User: The target is a bacterial CHY-type domain-containing protein.

Target sequence: MERPVVRGAVVDDETRCAHYHGPSDIIAIKFRCCGEFYPCFRCHQDAADHPIERWPIADQEQPAVLCGACGHVLTVRGYLDSSGCPSCSAQFNERCALHHHLYFEPASV

Starting nanobody: QVQLQESGGGLVQPGGSLRLSCAASGFTVSSSDLSWVRQAPGEGREWVSDIDSEGGLTFYADSVKGRFTIARDNVKNTLYLLMDSLKSDDTAVYYCARDDLTEYGGYVTVETHWGQGTQVTVSS

Here is the predicted structure of the unmutated complex.
């Protein structure tokens, strides 16, 4: 298993956390500032001693989104362009689109 | 200064209903993405519901979907959570929250504004 270690208040093997643990809350984000995976920005805020550094537009090919259902790691672009995992077809939470700009620099100003 | 004040909690029986209020100051509820979050004893804060500023779209955690409704009143500048069919698992302190993104020297910090919360207890 090439699954990365996920930090934070993780509650199961599909990277659900204390903050978000519905059926579709199955992703973890690699934070550019530290290179560590967390289930959500709240987990990062609670555990880290540094501010978030968002992935810049130039880095959208970086593998930074883990599907907790199967262990596939998506690029930033691959995640932003999809509603689910391209490897196992697990559905991602649609609400996450409201928070993309907390993790990734937006393409337009 | 952004401030949020929750109210409307209380003790109810299973199957009962409550309406929580979140009075906002320092910003308008119509222009903000806002959330309800709850914290049960000994647990972390669990997301409950969001309302989107741009489209007025609403989202719910699966555990509350179909039972809870998020709404806002632009005249009173107030966010609501209408809770029906309450269960013992809904017992928690409920907070309304606004997550602010602040750019700082090439970094982004997220600051969450929420108040003291309002206690909801579902017990027979």
């Amino acid at each position: 298993m090439e699954r990365p270690v996920v930090r934070g208040a993780v509650v199961d093997d599909e990277t659900r956390c204390a903050h978000y643990h519905g059926p579709s809350d199955i992703i973890a984000i690699k934070f550019r500032c530290c290179g560590e995976f967390y289930p959500c920005f709240r987990c990062h805020q609670d555990a880290a001693d540094h501010p978030i550094e968002r992935w810049p537009i130039a880095d959208q090919e970086q593998p930074a989104v883990l599907c907790g259902a199967c262990g596939h790691v998506l690029t930033v672009r691959g995640y932003l362009d999809s509603s689910g995992c391209p490897s196992c077809s697990a559905q991602f939470n649609e609400r996450c689109a409201l928070h993309h700009h907390l993790y990734f620099e937006p393409a337009s100003v | 200064q952004v401030q949020l004040q929750e109210s409307g909690g209380g003790l109810v029986q299973p199957g009962g209903s409550l309406r929580l209020s979140c009075a906002a100051s320092g910003f308008t509820v119509s222009s903000s993405d806002l959330s309800w979050v709850r914290q049960a004893p000994g647990e972390g804060r669990e997301w409950v519901s969001d309302i989107d500023s741009e489209g007025g779209l609403t989202f719910y955690a699966d555990s509350v979907k179909g039972r809870f409704t998020i709404a806002r009143d632009n005249v009173k500048n107030t966010l609501y959570l209408l809770m029906d069919s309450l269960k013992s698992d809904d017992t928690a302190v409920y907070y309304c929250a606004r997550d602010d993104l602040t750019e700082y020297g090439g970094y982004v910090t997220v600051e969450t504004h929420w108040g003291q919360g309002t206690q909801v207890t579902v017990s027979s």

All structures and binding effects here are computed, and none has been tested experimentally.

The first change is Leu101Arg in CDR3, numbering sequentially along each chain. The leucine rests against the target's His101 and Leu102. How does this mutant compare with the starting template?

Expert: It is predicted to bind worse, and no reliable bound structure emerges. A charged side chain probably suits this largely nonpolar patch poorly.

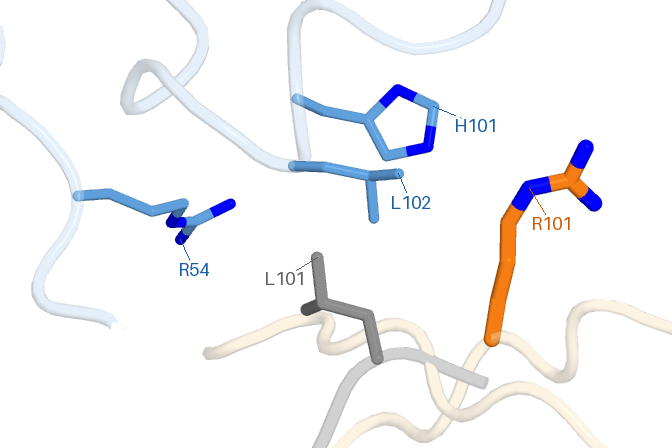
Leu101Arg overlaid on the template's pose, with the old side chain gray, the new one orange, and target Arg54, His101 and Leu102 blue. Throughout, dashed lines are the polar contacts of just the one model drawn; only those that persist from model to model count as bonds in the text.

User: Binder Asp99 touches target Phe41 and forms a salt bridge with Arg42. Explain what Asp99Asn does to binding.

Expert: It leaves predicted binding about the same, so the template stays. Asparagine only grazes Arg42, and the binder's framework contacts rearrange. The salt bridge appears dispensable when a similarly shaped residue takes over.

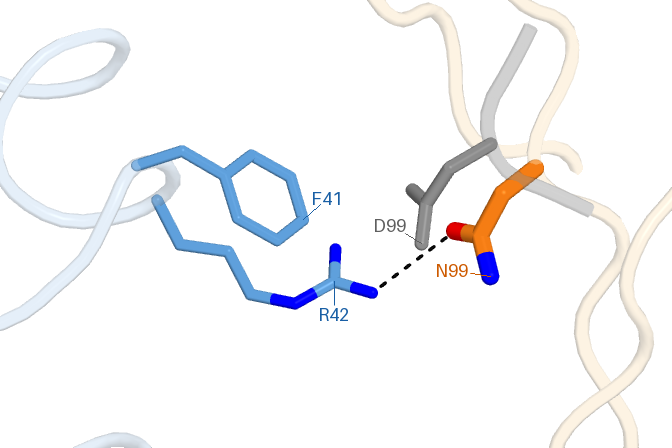
Asp99Asn beside target Phe41 and Arg42.

User: Binder Val108 pairs its backbone with target Ile52 and lies against Arg54. What consequence does Val108Ser have?

Expert: Modelled binding becomes weaker, with the pose uncertain. Serine could make the same backbone hydrogen bond, so the loss may lie in valine's nonpolar surface or its preference for an extended backbone.

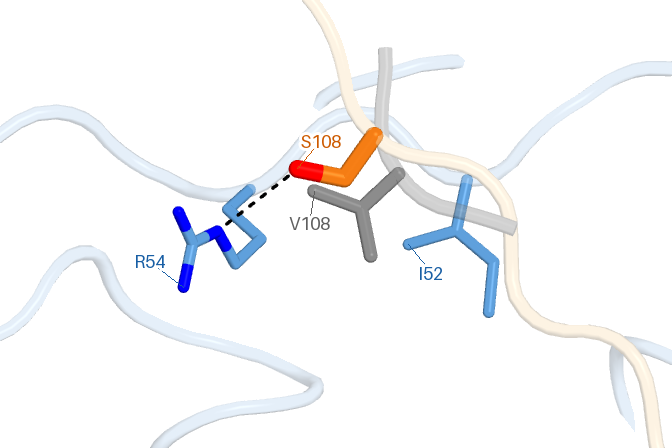
Val108Ser with target Ile52 and Arg54.

User: Asp52 in CDR2 just brushes target Leu98. Following Asp52Val, how does the binder compare with the template?

Expert: It is expected to bind worse. There is no trustworthy pose to explain why, but simply placing a nonpolar residue near Leu98 seems insufficient.

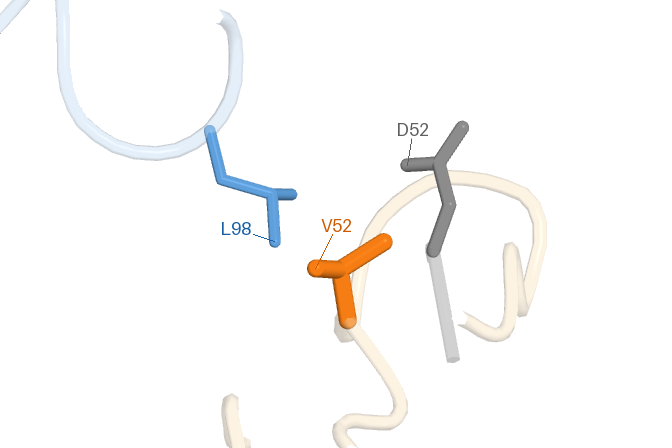
Asp52Val near target Leu98.

User: Binder Thr112 makes only glancing contact with target Arg42 and Gln45. What does Thr112Glu do?

Expert: It impairs predicted binding. A glutamate near an arginine might look attractive, but the mutant has no dependable pose to support such a pairing, and the cause is unclear.

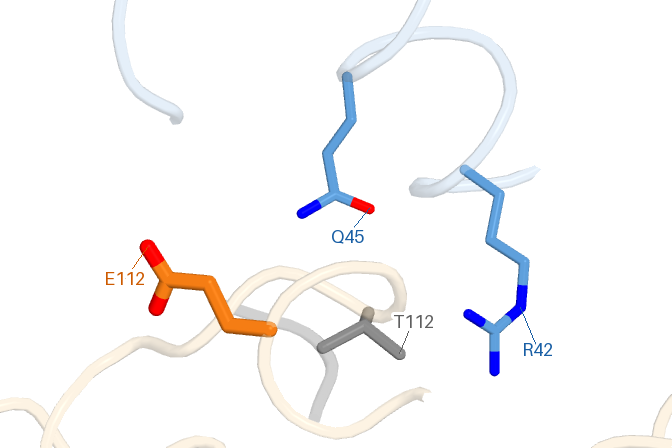
Thr112Glu overlaid on the template's pose, with target Arg42 and Gln45.

User: What follows from Asp99His, replacing the aspartate that meets target Phe41 and Arg42?

Expert: Computed binding becomes weaker, and the binder's placement is unresolved. Since asparagine is tolerated, the bulkier ring is a likelier cause than the lost charge.

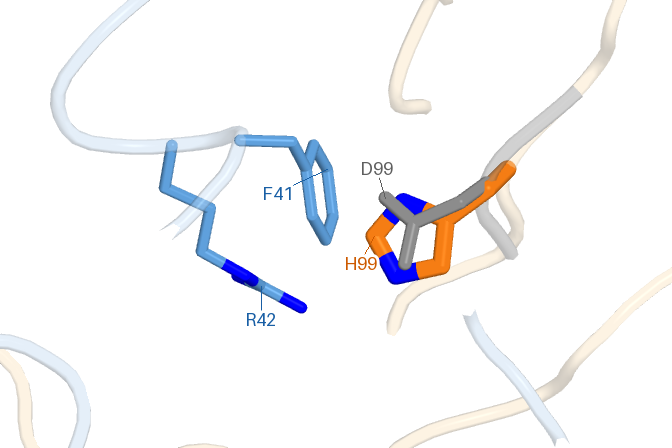
Asp99His with target Phe41 and Arg42.

User: Phe59 in CDR2 lies against target Arg95 and Leu98. How does the Phe59Met mutant compare?

Expert: It binds comparably in the prediction and is not carried forward. Methionine keeps both contacts and reaches target Tyr20, while other contacts come and go. A flexible nonpolar chain can apparently stand in for the ring.

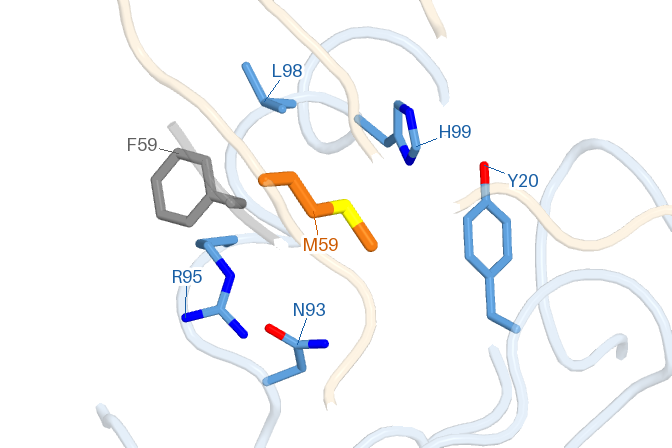
Phe59Met among target Tyr20, Asn93, Arg95, Leu98 and His99.

User: Explain what Leu101Lys does, at the leucine facing target His101 and Leu102.

Expert: It impairs modelled binding and leaves no convincing pose. Lysine echoes arginine, suggesting that this patch disfavors a positive charge even on a long hydrocarbon stem.

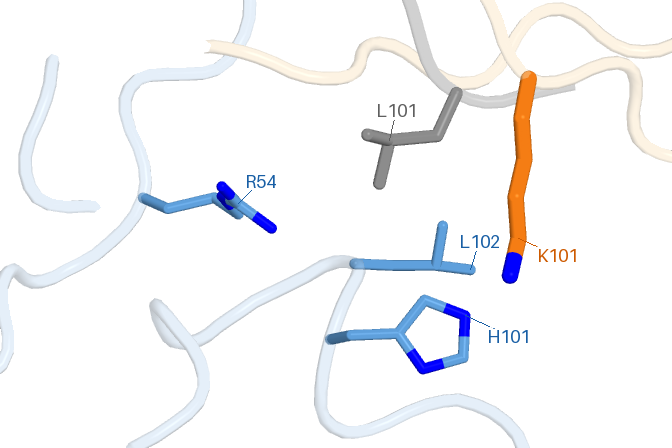
Leu101Lys overlaid on the template's pose, with target Arg54, His101 and Leu102.

User: What consequence does Leu101Tyr have against those same target residues?

Expert: Predicted binding becomes stronger, and this mutant becomes the template. Tyrosine still contacts target His101 and Leu102, and its broad, uncharged ring plausibly covers them better. Elsewhere, binder Asp33, Phe59 and Val108 gain packing against target Leu98, Glu94 and Ile52, respectively, while framework hydrogen bonds to target His19 and His21 disappear.

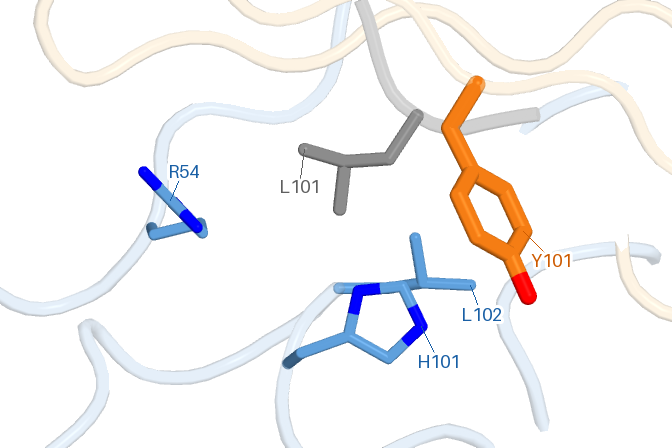
Leu101Tyr with target Arg54, His101 and Leu102.

User: Val110 in CDR3 nestles against target Phe41 and Leu102. Following Val110Asp, how does the binder compare with the new template?

Expert: It is predicted to bind far worse and cannot be placed reliably. Burying a carboxylate between nonpolar residues would strip away its water with little in return, which probably explains the drop.

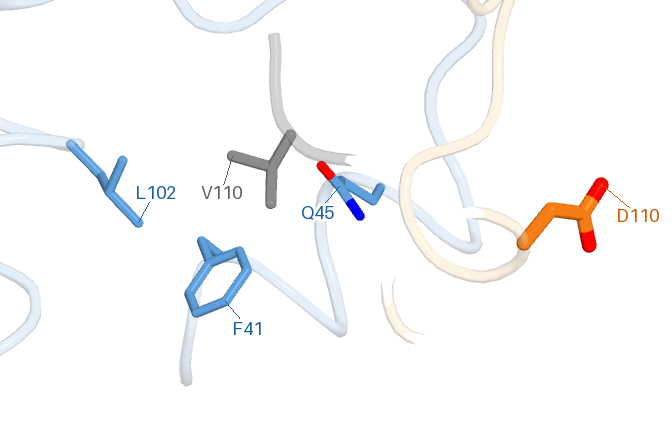
Val110Asp overlaid on the template's pose, with target Phe41, Gln45 and Leu102.

User: Asp33 in CDR1 now touches target Leu98. Explain what Asp33Phe does.

Expert: It greatly impairs computed binding. The large ring may crowd the interface, though without a credible pose that remains a guess.

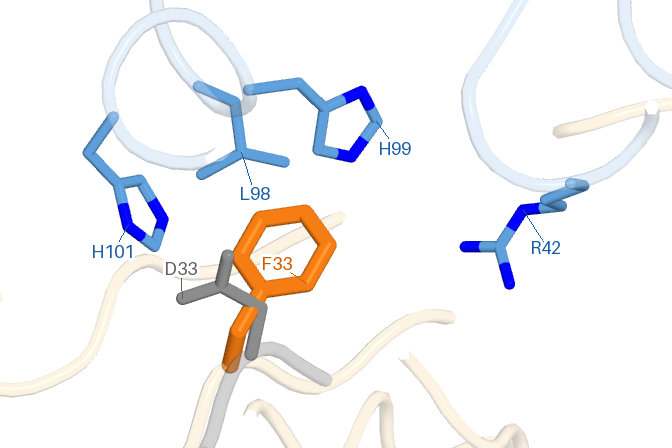
Asp33Phe overlaid on the template's pose, with target Arg42, Leu98, His99 and His101.

User: What results from Val110Lys, at the valine next to target Phe41 and Leu102?

Expert: Binding is expected to weaken, and the bound arrangement is again uncertain. Both charges fare poorly here, which points to a need for a nonpolar side chain.

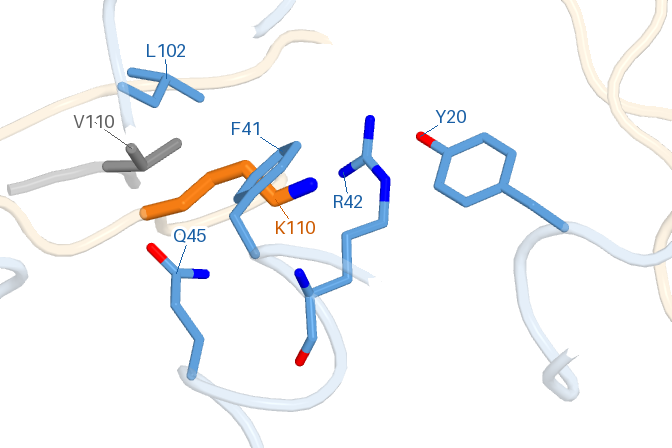
Val110Lys overlaid on the template's pose, with target Tyr20, Phe41, Arg42, Gln45 and Leu102.

User: Binder Val108 now contacts target Ile52, Arg54 and Leu102, keeping its backbone bond to Ile52. How does Val108Tyr compare?

Expert: It binds worse in the prediction. Tyrosine preserves those contacts and adds a hydrogen bond to the Leu102 backbone, and its neighbors gain contacts too. However, binder Asp50 loses its salt bridge to target Arg95, and binder Val110 loses touch with Leu102. Accommodating the ring may cost more than it gains.

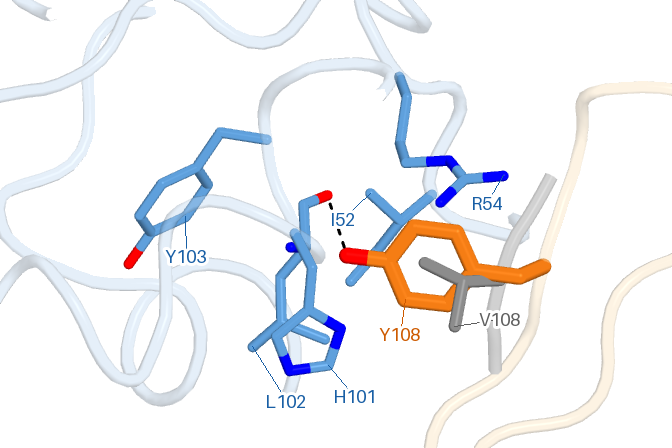
Val108Tyr among target Ile52, Arg54, His101, Leu102 and Tyr103.

User: Binder Gly106 and target Arg54 are hydrogen-bonded backbone to backbone. What does Gly106Asp do?

Expert: It severely impairs modelled binding, leaving no well-defined pose. Glycine allows backbone angles and close approaches that other residues resist, and the loop may depend on that freedom.

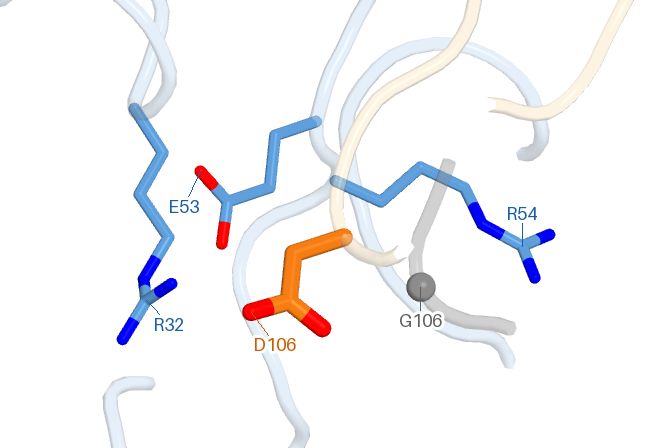
Gly106Asp overlaid on the template's pose, with target Arg32, Glu53 and Arg54.

User: What consequence does Thr112Ser have, where the threonine skims target Arg42 and Gln45?

Expert: Predicted binding becomes weaker. Serine skims the same residues. The framework hydrogen bonds return, while binder Asp33 loses target Leu98 and binder Phe59 loses target Glu94. These contacts offer no clear explanation, though threonine's branched shape may support the loop.

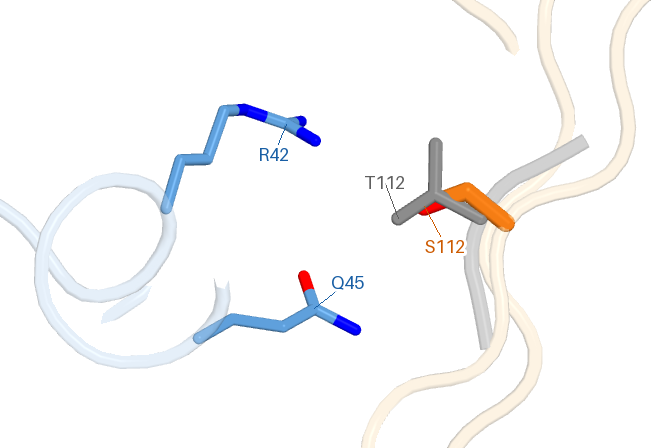
Thr112Ser beside target Arg42 and Gln45.

User: Following Asp52Tyr, at the aspartate that scarcely reaches target Leu98, how does the binder compare?

Expert: It is predicted to bind better and becomes the template, retaining Tyr101. The new ring lies against Leu98, and the tyrosine hydrogen-bonds to target His99. That reach and polar tip, both absent in valine, probably help. The framework also regains its bonds to target His19 and His21, while some packing elsewhere on target Arg95 and Leu98 is lost.

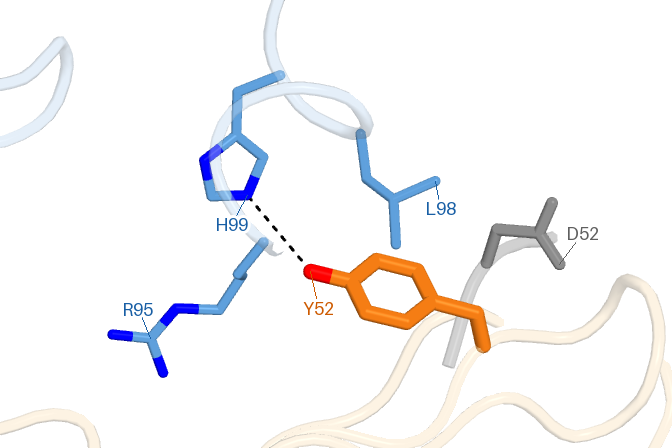
Asp52Tyr with target Arg95, Leu98 and His99.

User: In this template, Val110 touches target Phe41 and Leu102, and its backbone bonds to Gln45. Explain what Val110Phe does.

Expert: It impairs computed binding. Phenylalanine keeps Phe41 and the hydrogen bond, but leans on Gln45 in place of Leu102. Size seems to matter here as well as nonpolar character.

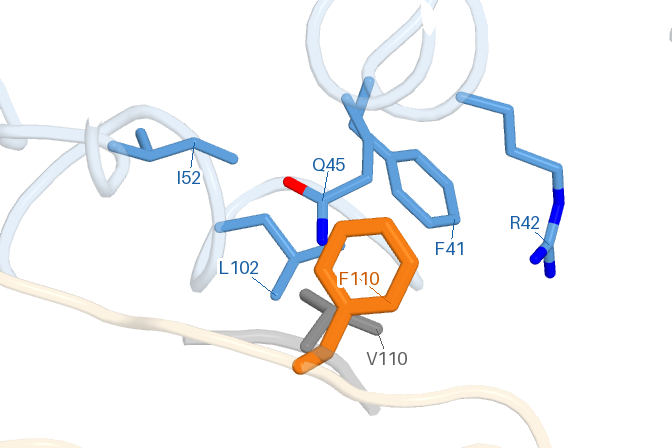
Val110Phe among target Phe41, Arg42, Gln45, Ile52 and Leu102.

User: Glu103 in CDR3 forms a salt bridge with target Arg54. What consequence does Glu103Ile have?

Expert: Essentially none is predicted, so the template stays. Isoleucine hardly reaches Arg54, and binder Tyr107 and Val108 lose packing against target Pro51 and Ile52, respectively. The salt bridge apparently brings little net benefit.

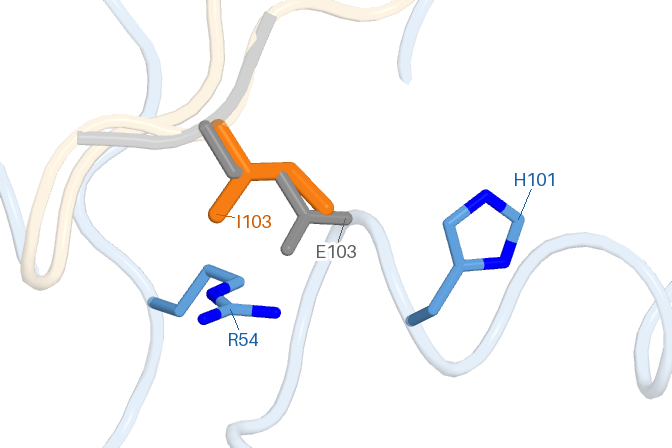
Glu103Ile near target Arg54 and His101.

User: Following Glu103Tyr, which replaces that same partner of Arg54, how does the binder compare?

Expert: It binds better in the prediction, and the change is kept. Tyrosine lies against target Arg54 and hydrogen-bonds to target His101. Since isoleucine brings no gain, these new contacts are a likelier reason than removal of the charge.

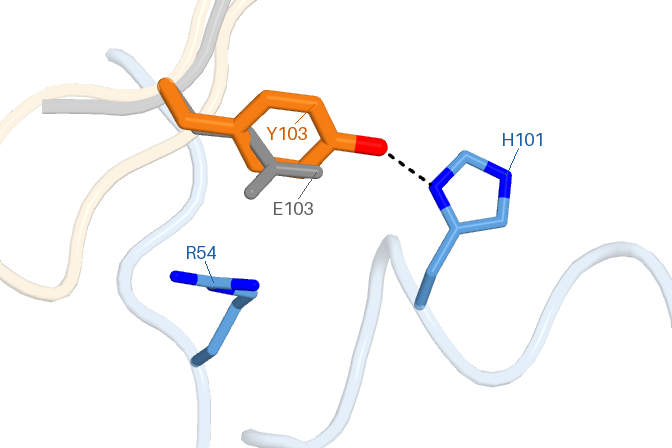
Glu103Tyr with target Arg54 and His101.

User: Which design ranks highest overall?

Expert: The one combining Asp52Tyr, Leu101Tyr and Glu103Tyr. It is predicted to bind far better than the start, with moderate confidence in its modelled interface.

Its sequence: QVQLQESGGGLVQPGGSLRLSCAASGFTVSSSDLSWVRQAPGEGREWVSDIYSEGGLTFYADSVKGRFTIARDNVKNTLYLLMDSLKSDDTAVYYCARDDYTYYGGYVTVETHWGQGTQVTVSS

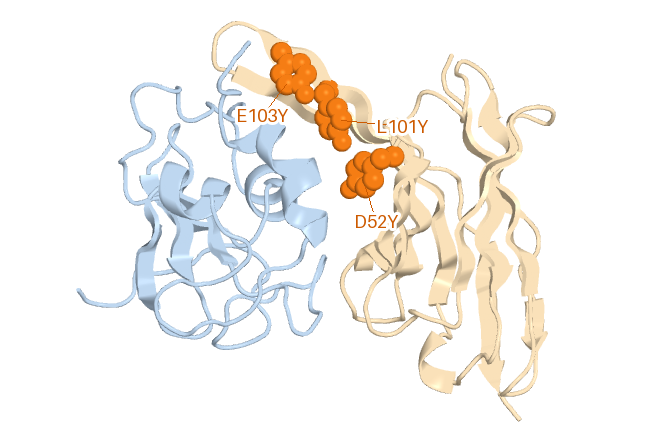
The final complex, with the target pale blue, the binder pale orange, and side chains that differ from the start as orange spheres.

User: What does this target want from a binder?

Expert: The predictions favor tyrosines around the target's helical stretch from Leu98 to Leu102. Binder Tyr52 meets target Leu98 and His99, Tyr101 covers target His101 and Leu102, and Tyr103 spans target Arg54 and His101.

They also favor keeping CDR3's Gly106 and Val108, which pair with the target backbone at Arg54 and Ile52, and a compact, nonpolar Val110 against target Phe41 and Leu102. Binder Asp33 and Thr112 outrank their tested replacements. There is more latitude at binder position 59, which accepts phenylalanine or methionine, and at 99, which accepts aspartate or asparagine.

In the binder, the predictions argue against positive charge at 101, either charge at 110, rings at 33, 99, 108 and 110, serine at 108, valine at 52 and aspartate at 106.